The starting design was an antibody Fv directed at a helix-turn-helix transcriptional regulator from Bacillaceae. Its binding was judged from predicted structures, so every structure and outcome here was computed rather than measured. Residues are numbered sequentially along each chain, not by an antibody convention.

Target: MIIKAKLNEFTSTRIKKGFSQRGLGRAANLSGALINQIESNDRNPSPESAKKICDVLQVNFDDIFFTESVCKSEQEKQII

Starting design: VH: QVHLVQSGAEVKKPGASVKVSCKASGYTFTNRNMHWVRQAPGQRLEWMGWIYPGEDVARYSQKFQDRVTITRDTSASTAYMELSSLRSEDTAVYYCALFIRPGSGYDRDIWGQGTMVTVSS VL: DIVMTQSPDSLAVSLGERATINCKSSQNLLDDDSGENYLAWYQQKPGQPPKLLFYWASNRASGVPDRFSGSGSGTDFTLTISSLQAEDVAVYYCHQLYIRPYTFGGGTKVEIK

A model of the two together, with the target as the first chain:
């Protein structure tokens, strides 16, 4: 099971709560680069990181994140 | 068996627009960012932007923000990059690509074959 | 934007000799949370798309010969070809995948002396 951000909801919530990516990172004791990567669909945050973000933003997990079952994809076996 | 197949070469006049397609197969199209990168003759590769087809979210390099639009058709597993107000410096090969991101479900680095766009007066 | 600077711009190496390519980033690419350096190396031959050689600085992509190696951390990275072969004539690029925009180095052209 992996955690993914709802990109539009995540970005909108961060901006409306008055955080830059760096500012949210500082407030959550996470790097600004992690926040950038989450908002770029480049990073699946840990449960701990997702909780820290939700706590700082004062939102529920399902407001800005969702979970997805991980299936082993055929792409993992093929690098051309 | 992951493939990205791009539309054919284009010759355009300055001021026109070009729309390059990229048809994907062999993976779940909606789950991965698709990137667009160009390379002018003898120049470095230049990232233009990406689309996340699942949410129809596109982000662009600041350099191209005003002229580029990246879209997708999920029923056709196809992304499109449209560049408007073409100039001679836009002459380049345009690539679609999937970048590797181990541990995020992006387990392969795949590039389309490239689309040559020539802008000449 | 993270600026990626490669050196040299070109180099000529005799067959069987060592080729060394350097890449420097304007920002630290080592991510504290993942412990990974978000740098990739590509090989590009004329008329072809880039081909991935290494991801996260030192992880070899499938099918890349053992004579290639990637090393470095933080802001300084190296691609080495221990014994140059004729098929290694290409342009080599470093690429940062840390934050948008995902910038490339200027390239290093490797030729046979």

The Fv sat across the end of a target helix, from Ala33 to Ser40, and the following loop, from Asn41 to Arg43. Light Tyr98 and Ile99 lay along the helix, and heavy Asn33 and Trp50 met its end. Heavy Arg101 and light Asp31 formed salt bridges with the target's Asp42 and Arg43, respectively, while CDR-H2 reached a second patch around target Leu7. Each candidate was made from, and compared with, the best design so far, called the parent.

The first candidate, heavy Glu55Asn, altered a CDR-H2 residue that packed against target Lys6 and Leu7 and hydrogen-bonded to the Leu7 backbone. It was predicted to bind less favorably than the parent. It could not be placed on the target with confidence, so its contacts were unknown, though asparagine may have been too short to reach that backbone.

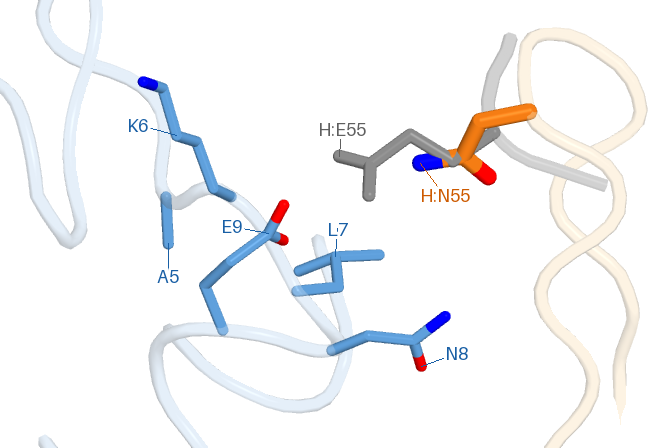
Heavy Glu55Asn near target Lys6, Leu7 and Glu9, with the old side chain gray, the new one orange and the target's residues blue. The close-ups each come from a single predicted structure, whose polar contacts are dashed; a bond that most other predictions lack is treated as absent in the text.

Heavy Gly103Ser added a small side chain in CDR-H3, where the glycine only grazed target Asn44. Predicted binding stayed about the same, and the parent was kept. Serine was just as peripheral, although the pose shifted and light Arg100 gained a backbone hydrogen bond with target Asn36.

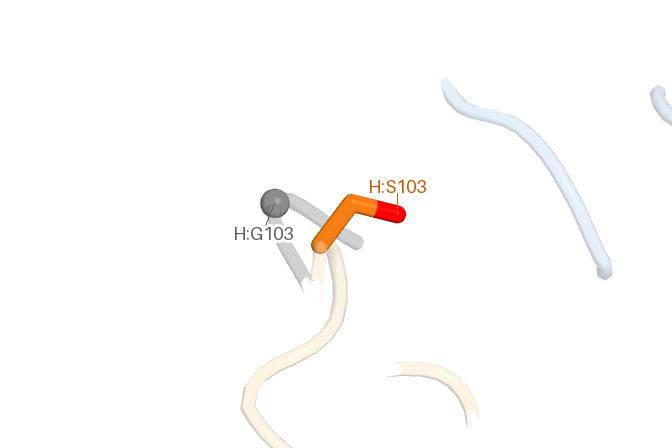
Heavy Gly103Ser, with no target residue close enough to be drawn.

Light Arg100His replaced a CDR-L3 arginine that hydrogen-bonded to target Ser40. The predicted hold on the target was far stronger, and this candidate became the parent. In a shifted pose, the histidine packed against Ser40, hydrogen-bonded to Asp42 and made a backbone hydrogen bond with Asn36. Heavy Tyr52 also gained a bond to target Lys4. A compact polar ring probably fitted the helix end better than a long, flexible side chain.

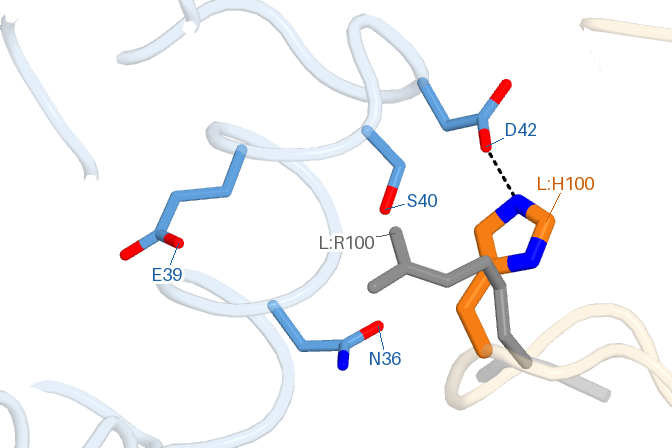
Light Arg100His beside target Asn36, Ser40 and Asp42.

Heavy Arg101Glu reversed a charge in CDR-H3, where the arginine lay against target Asp42 and hydrogen-bonded to Asn44 and the backbone of Asn41 and Asp42. Modelled recognition of the target was poorer. Glutamate found no lasting contact, the pose moved, and heavy Tyr52 lost its bond to target Lys4. A carboxylate cannot donate arginine's hydrogen bonds and was probably repelled by Asp42.

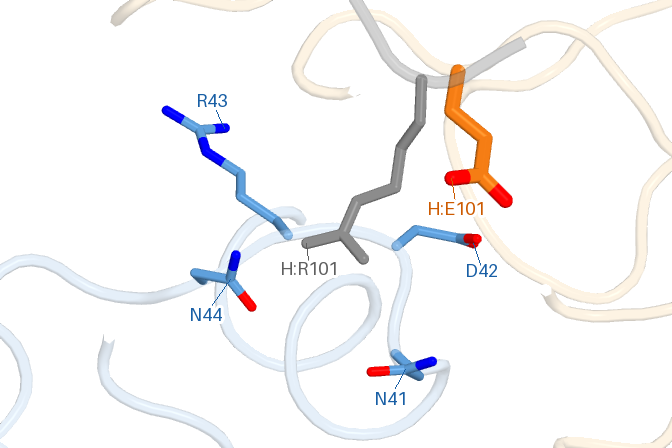
Heavy Arg101Glu by the target loop from Asn41 to Asn44.

Heavy Arg59Leu put a hydrophobic side chain in place of a CDR-H2 arginine that hydrogen-bonded to target Asn8. According to the model, it likely diminished binding. Leucine made no stable contact, and heavy Trp50 and Val57 both came away from target Leu7. The arginine's long polar reach may have helped hold this edge of the interface together.

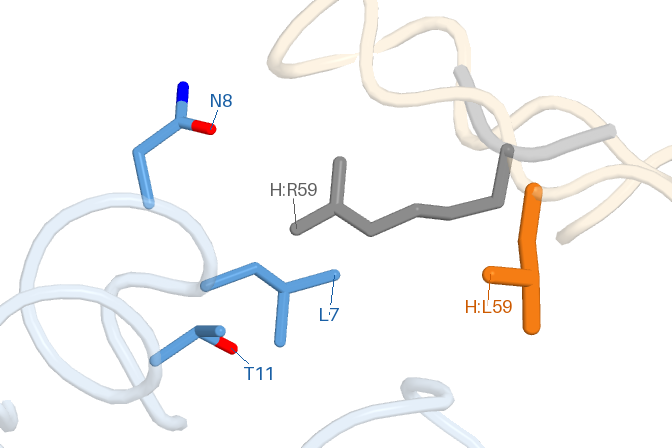
Heavy Arg59Leu near target Leu7, Asn8 and Thr11.

Heavy Arg59Tyr exchanged the same arginine, with its bond to target Asn8, for an aromatic ring bearing a hydroxyl. The simulated complex was less favorable than the parent's. Tyrosine did not engage the target either, and although heavy Glu55 picked up the Asn8 backbone, heavy Asn33 lost a bond to target Asp42. Bulk and a hydroxyl apparently could not stand in for a flexible hydrogen-bond donor.

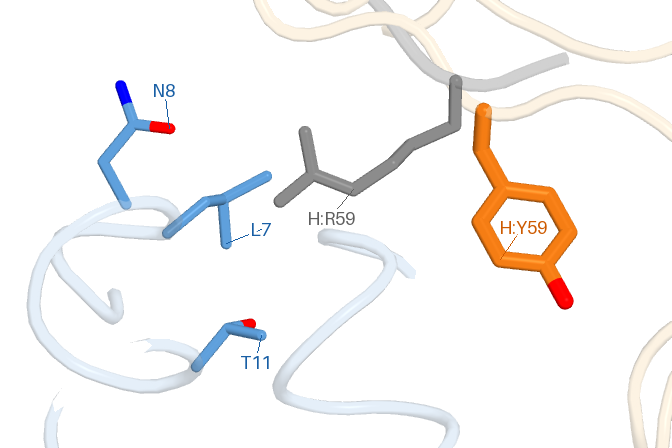
Heavy Arg59Tyr near target Leu7, Asn8 and Thr11.

Heavy Glu55Gln neutralized the glutamate that rested on target Lys6 and Leu7, bonded to the Leu7 backbone and lay close to the like-charged Glu9. The predicted change was an increase in binding, and the replacement was carried forward. Glutamine hydrogen-bonded to the backbone of both Ala5 and Leu7. It probably gained by keeping glutamate's length while adding a donor and removing the repulsion from Glu9.

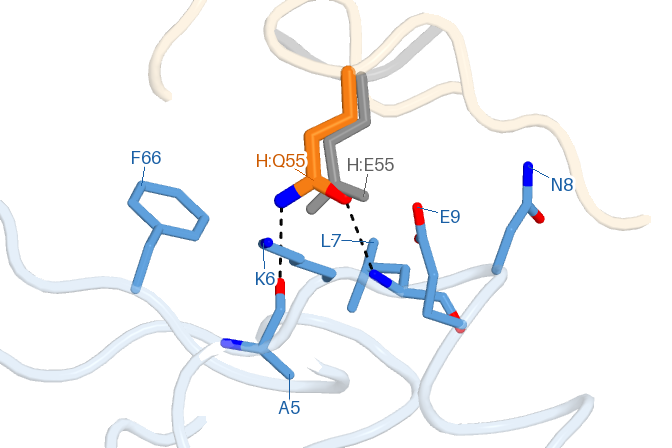
Heavy Glu55Gln beside target Ala5, Lys6, Leu7 and Glu9.

Heavy Arg101Met substituted a long, uncharged side chain for the arginine, which in this parent packed against target Asp42. The computed grip on the target was weaker. Methionine kept that packing, but heavy Tyr52 lost its bond to target Lys4. Taken with the glutamate result, this suggested that the acidic Asp42 favored a positive, hydrogen-bonding neighbor.

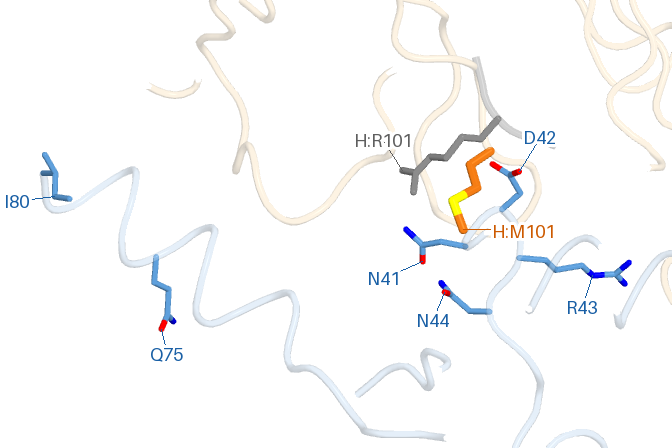
Heavy Arg101Met by target Asn41, Asp42, Arg43 and Asn44.

Heavy Tyr52Gly removed a CDR-H2 ring that packed against target Leu7 and Asn41 and hydrogen-bonded to Lys4. Recognition was predicted to be poorer. Glycine only brushed Asn41, and the pose shifted. New packing by heavy Trp50 and Gln55 apparently could not make up for a side chain that had bridged both target patches.

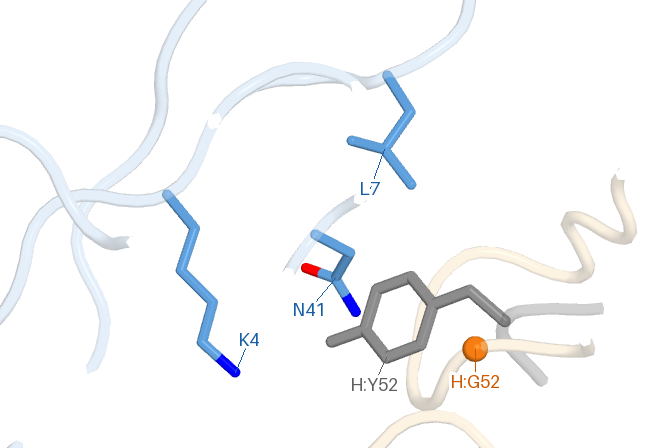
Heavy Tyr52Gly among target Lys4, Leu7 and Asn41.

Heavy Gly26Leu added bulk at a CDR-H1 position with no regular target contact. The model indicated little effect on binding, so the parent stayed. Leucine just skimmed target Ile79. Heavy Asn31 and Tyr106 gained contacts with target Glu76 and Lys77, while light Ile99 lost its packing on target Asn36, changes that may have offset one another.

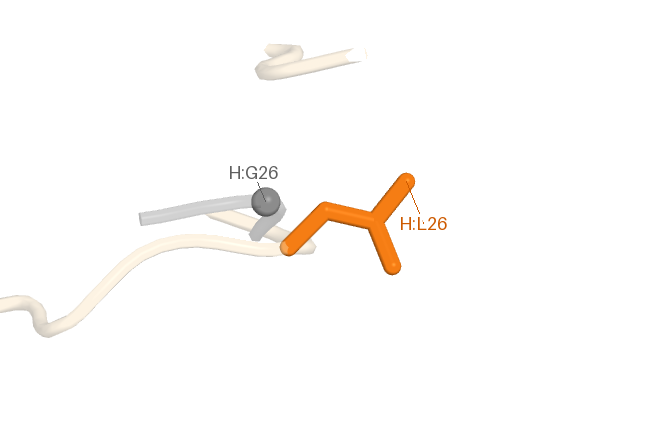
Heavy Gly26Leu, with no target residue near enough to be shown.

Heavy Trp50Asn put a small amide where a large CDR-H2 ring lay against target Leu7 and Ser40. Its predicted binding was less favorable than the parent's. Asparagine hardly reached target Asp42, and in the shifted pose heavy Arg59 lost its bond to target Asn8 and light His100 its packing on Ser40. Heavy Asn33 gained contacts, but the ring's broad surface seemed to matter more.

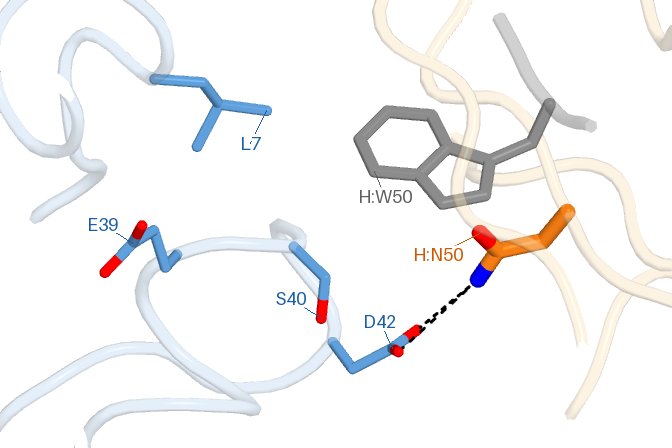
Heavy Trp50Asn near target Leu7, Ser40 and Asp42.

Heavy Gln55Asn shortened by one carbon the side chain that bonded to the backbone of target Ala5 and Leu7. The result was a large decrease in predicted binding. Asparagine held no consistent contact, and heavy Tyr52 stopped packing on target Leu7. Since the amide was the same, lost reach was the likely cause.

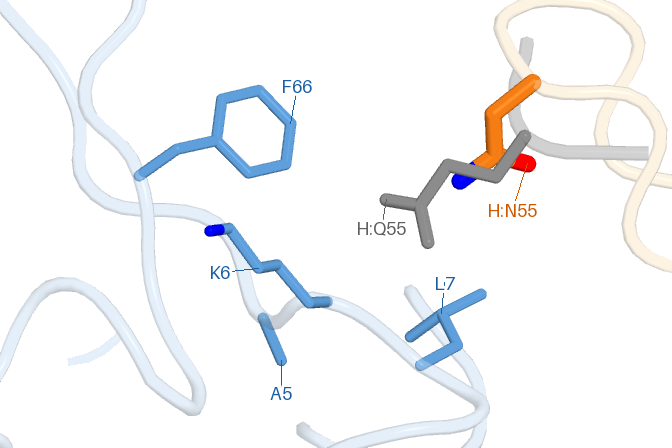
Heavy Gln55Asn beside target Ala5, Lys6 and Leu7.

Heavy Tyr27His swapped one ring for another at a CDR-H1 position that did not reliably touch the target. The modelled hold was essentially unchanged, and the replacement was not kept. Histidine also stayed out of the interface, which probably explained the indifference.

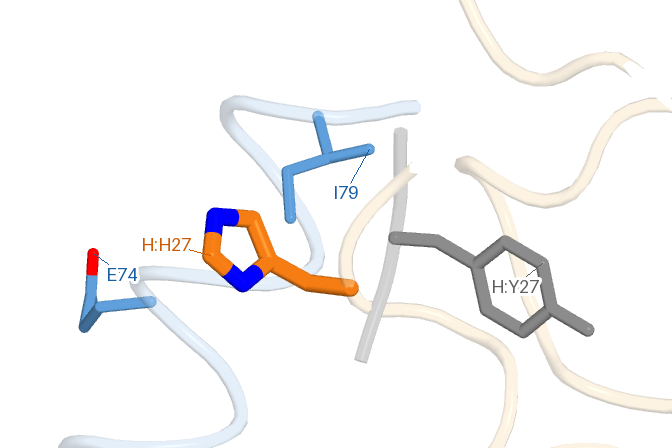
Heavy Tyr27His with target Glu74 and Ile79.

Heavy Gln55Asp placed a short acid where glutamine bonded to the backbone of target Ala5 and Leu7. Computed recognition was far poorer. Aspartate made no lasting contact, and the pose changed. It likely shared asparagine's lack of reach, and it also restored a negative charge in the region of target Glu9.

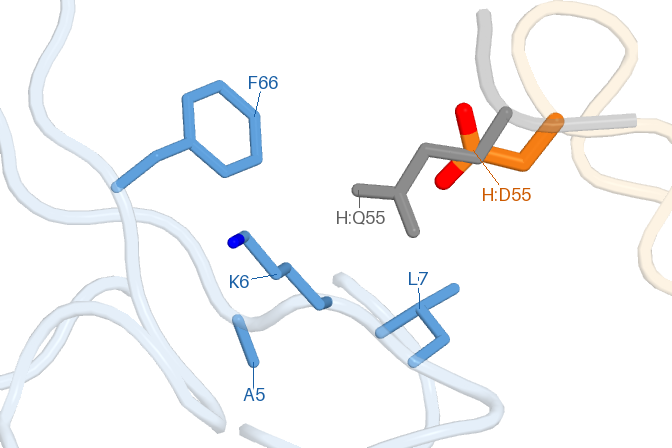
Heavy Gln55Asp beside target Ala5, Lys6 and Leu7.

Heavy Gln55Gly removed the side chain that bonded to target Ala5 and Leu7 altogether. By the model's account, it likely reduced binding. Glycine did not engage the target, and heavy Tyr52 lost its bond to target Lys4. The missing backbone bonds plausibly accounted for the decline, but the contacts did not explain why it was milder than with asparagine or aspartate.

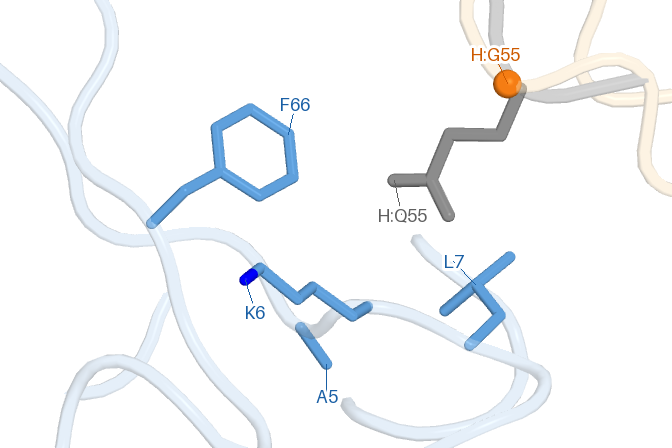
Heavy Gln55Gly beside target Ala5, Lys6 and Leu7.

Light Tyr102Leu replaced a CDR-L3 tyrosine that packed against target Asp42 and hydrogen-bonded to it. In the modelled complex it bound more favorably than the parent, and it was kept. Leucine itself had no steady contact with the target. Heavy Asn33 gained a bond to Asp42, heavy Trp50 moved its packing from target Leu7 to Asn41, and heavy Gln55 packed against Leu7. The benefit was probably indirect, with the smaller side chain letting the heavy chain settle against the target.

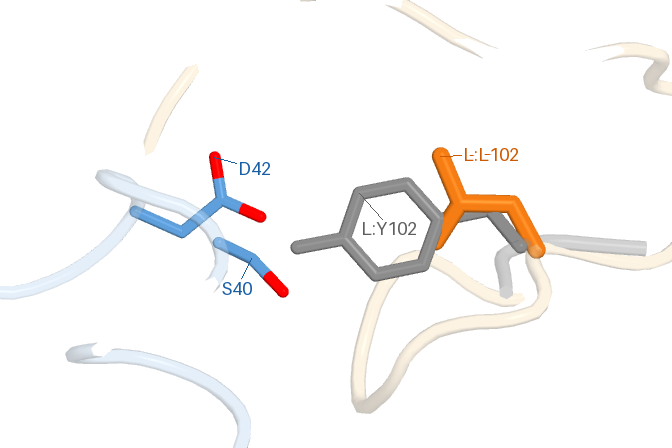
Light Tyr102Leu near target Ser40 and Asp42.

The best design overall combined light Arg100His + heavy Glu55Gln + light Tyr102Leu. It was predicted to bind far better than the starting design, and its interface was modelled with confidence.

Final design: VH: QVHLVQSGAEVKKPGASVKVSCKASGYTFTNRNMHWVRQAPGQRLEWMGWIYPGQDVARYSQKFQDRVTITRDTSASTAYMELSSLRSEDTAVYYCALFIRPGSGYDRDIWGQGTMVTVSS VL: DIVMTQSPDSLAVSLGERATINCKSSQNLLDDDSGENYLAWYQQKPGQPPKLLFYWASNRASGVPDRFSGSGSGTDFTLTISSLQAEDVAVYYCHQLYIHPLTFGGGTKVEIK

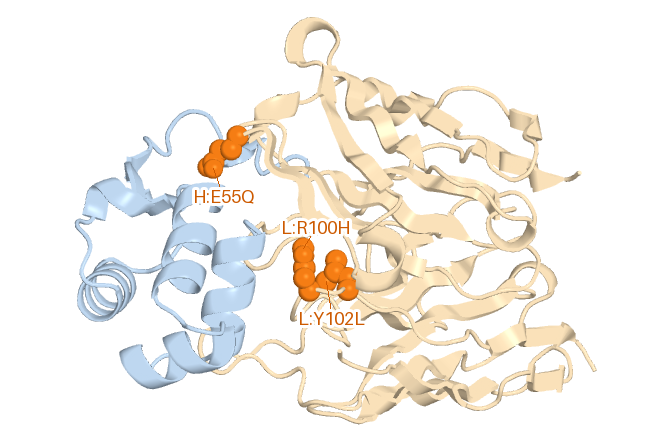
The whole final complex, with the target pale blue, the binder pale orange and the side chains that differ from the start as orange spheres.

The predictions favored a binder that held two neighboring patches of this target. At the helix end and loop, they favored a compact polar ring at light 100, positive charge at heavy 101 and leucine over tyrosine at light 102. Heavy Asn33 supplied hydrogen bonds there, light Tyr98 and Ile99 packed on the helix, and light Asp31 and Asp33 paired with target Arg43, though none of these was varied. Around target Leu7, the predictions favored a neutral amide of glutamine's length at heavy 55 and arginine at heavy 59, with large aromatic rings at heavy 50 and 52 supporting the junction of the patches. They disfavored short or acidic residues at heavy 55, leucine or tyrosine at heavy 59, loss of the positive charge at heavy 101 and loss of either aromatic ring. The replacements tried at heavy 26, 27 and 103 made little predicted difference.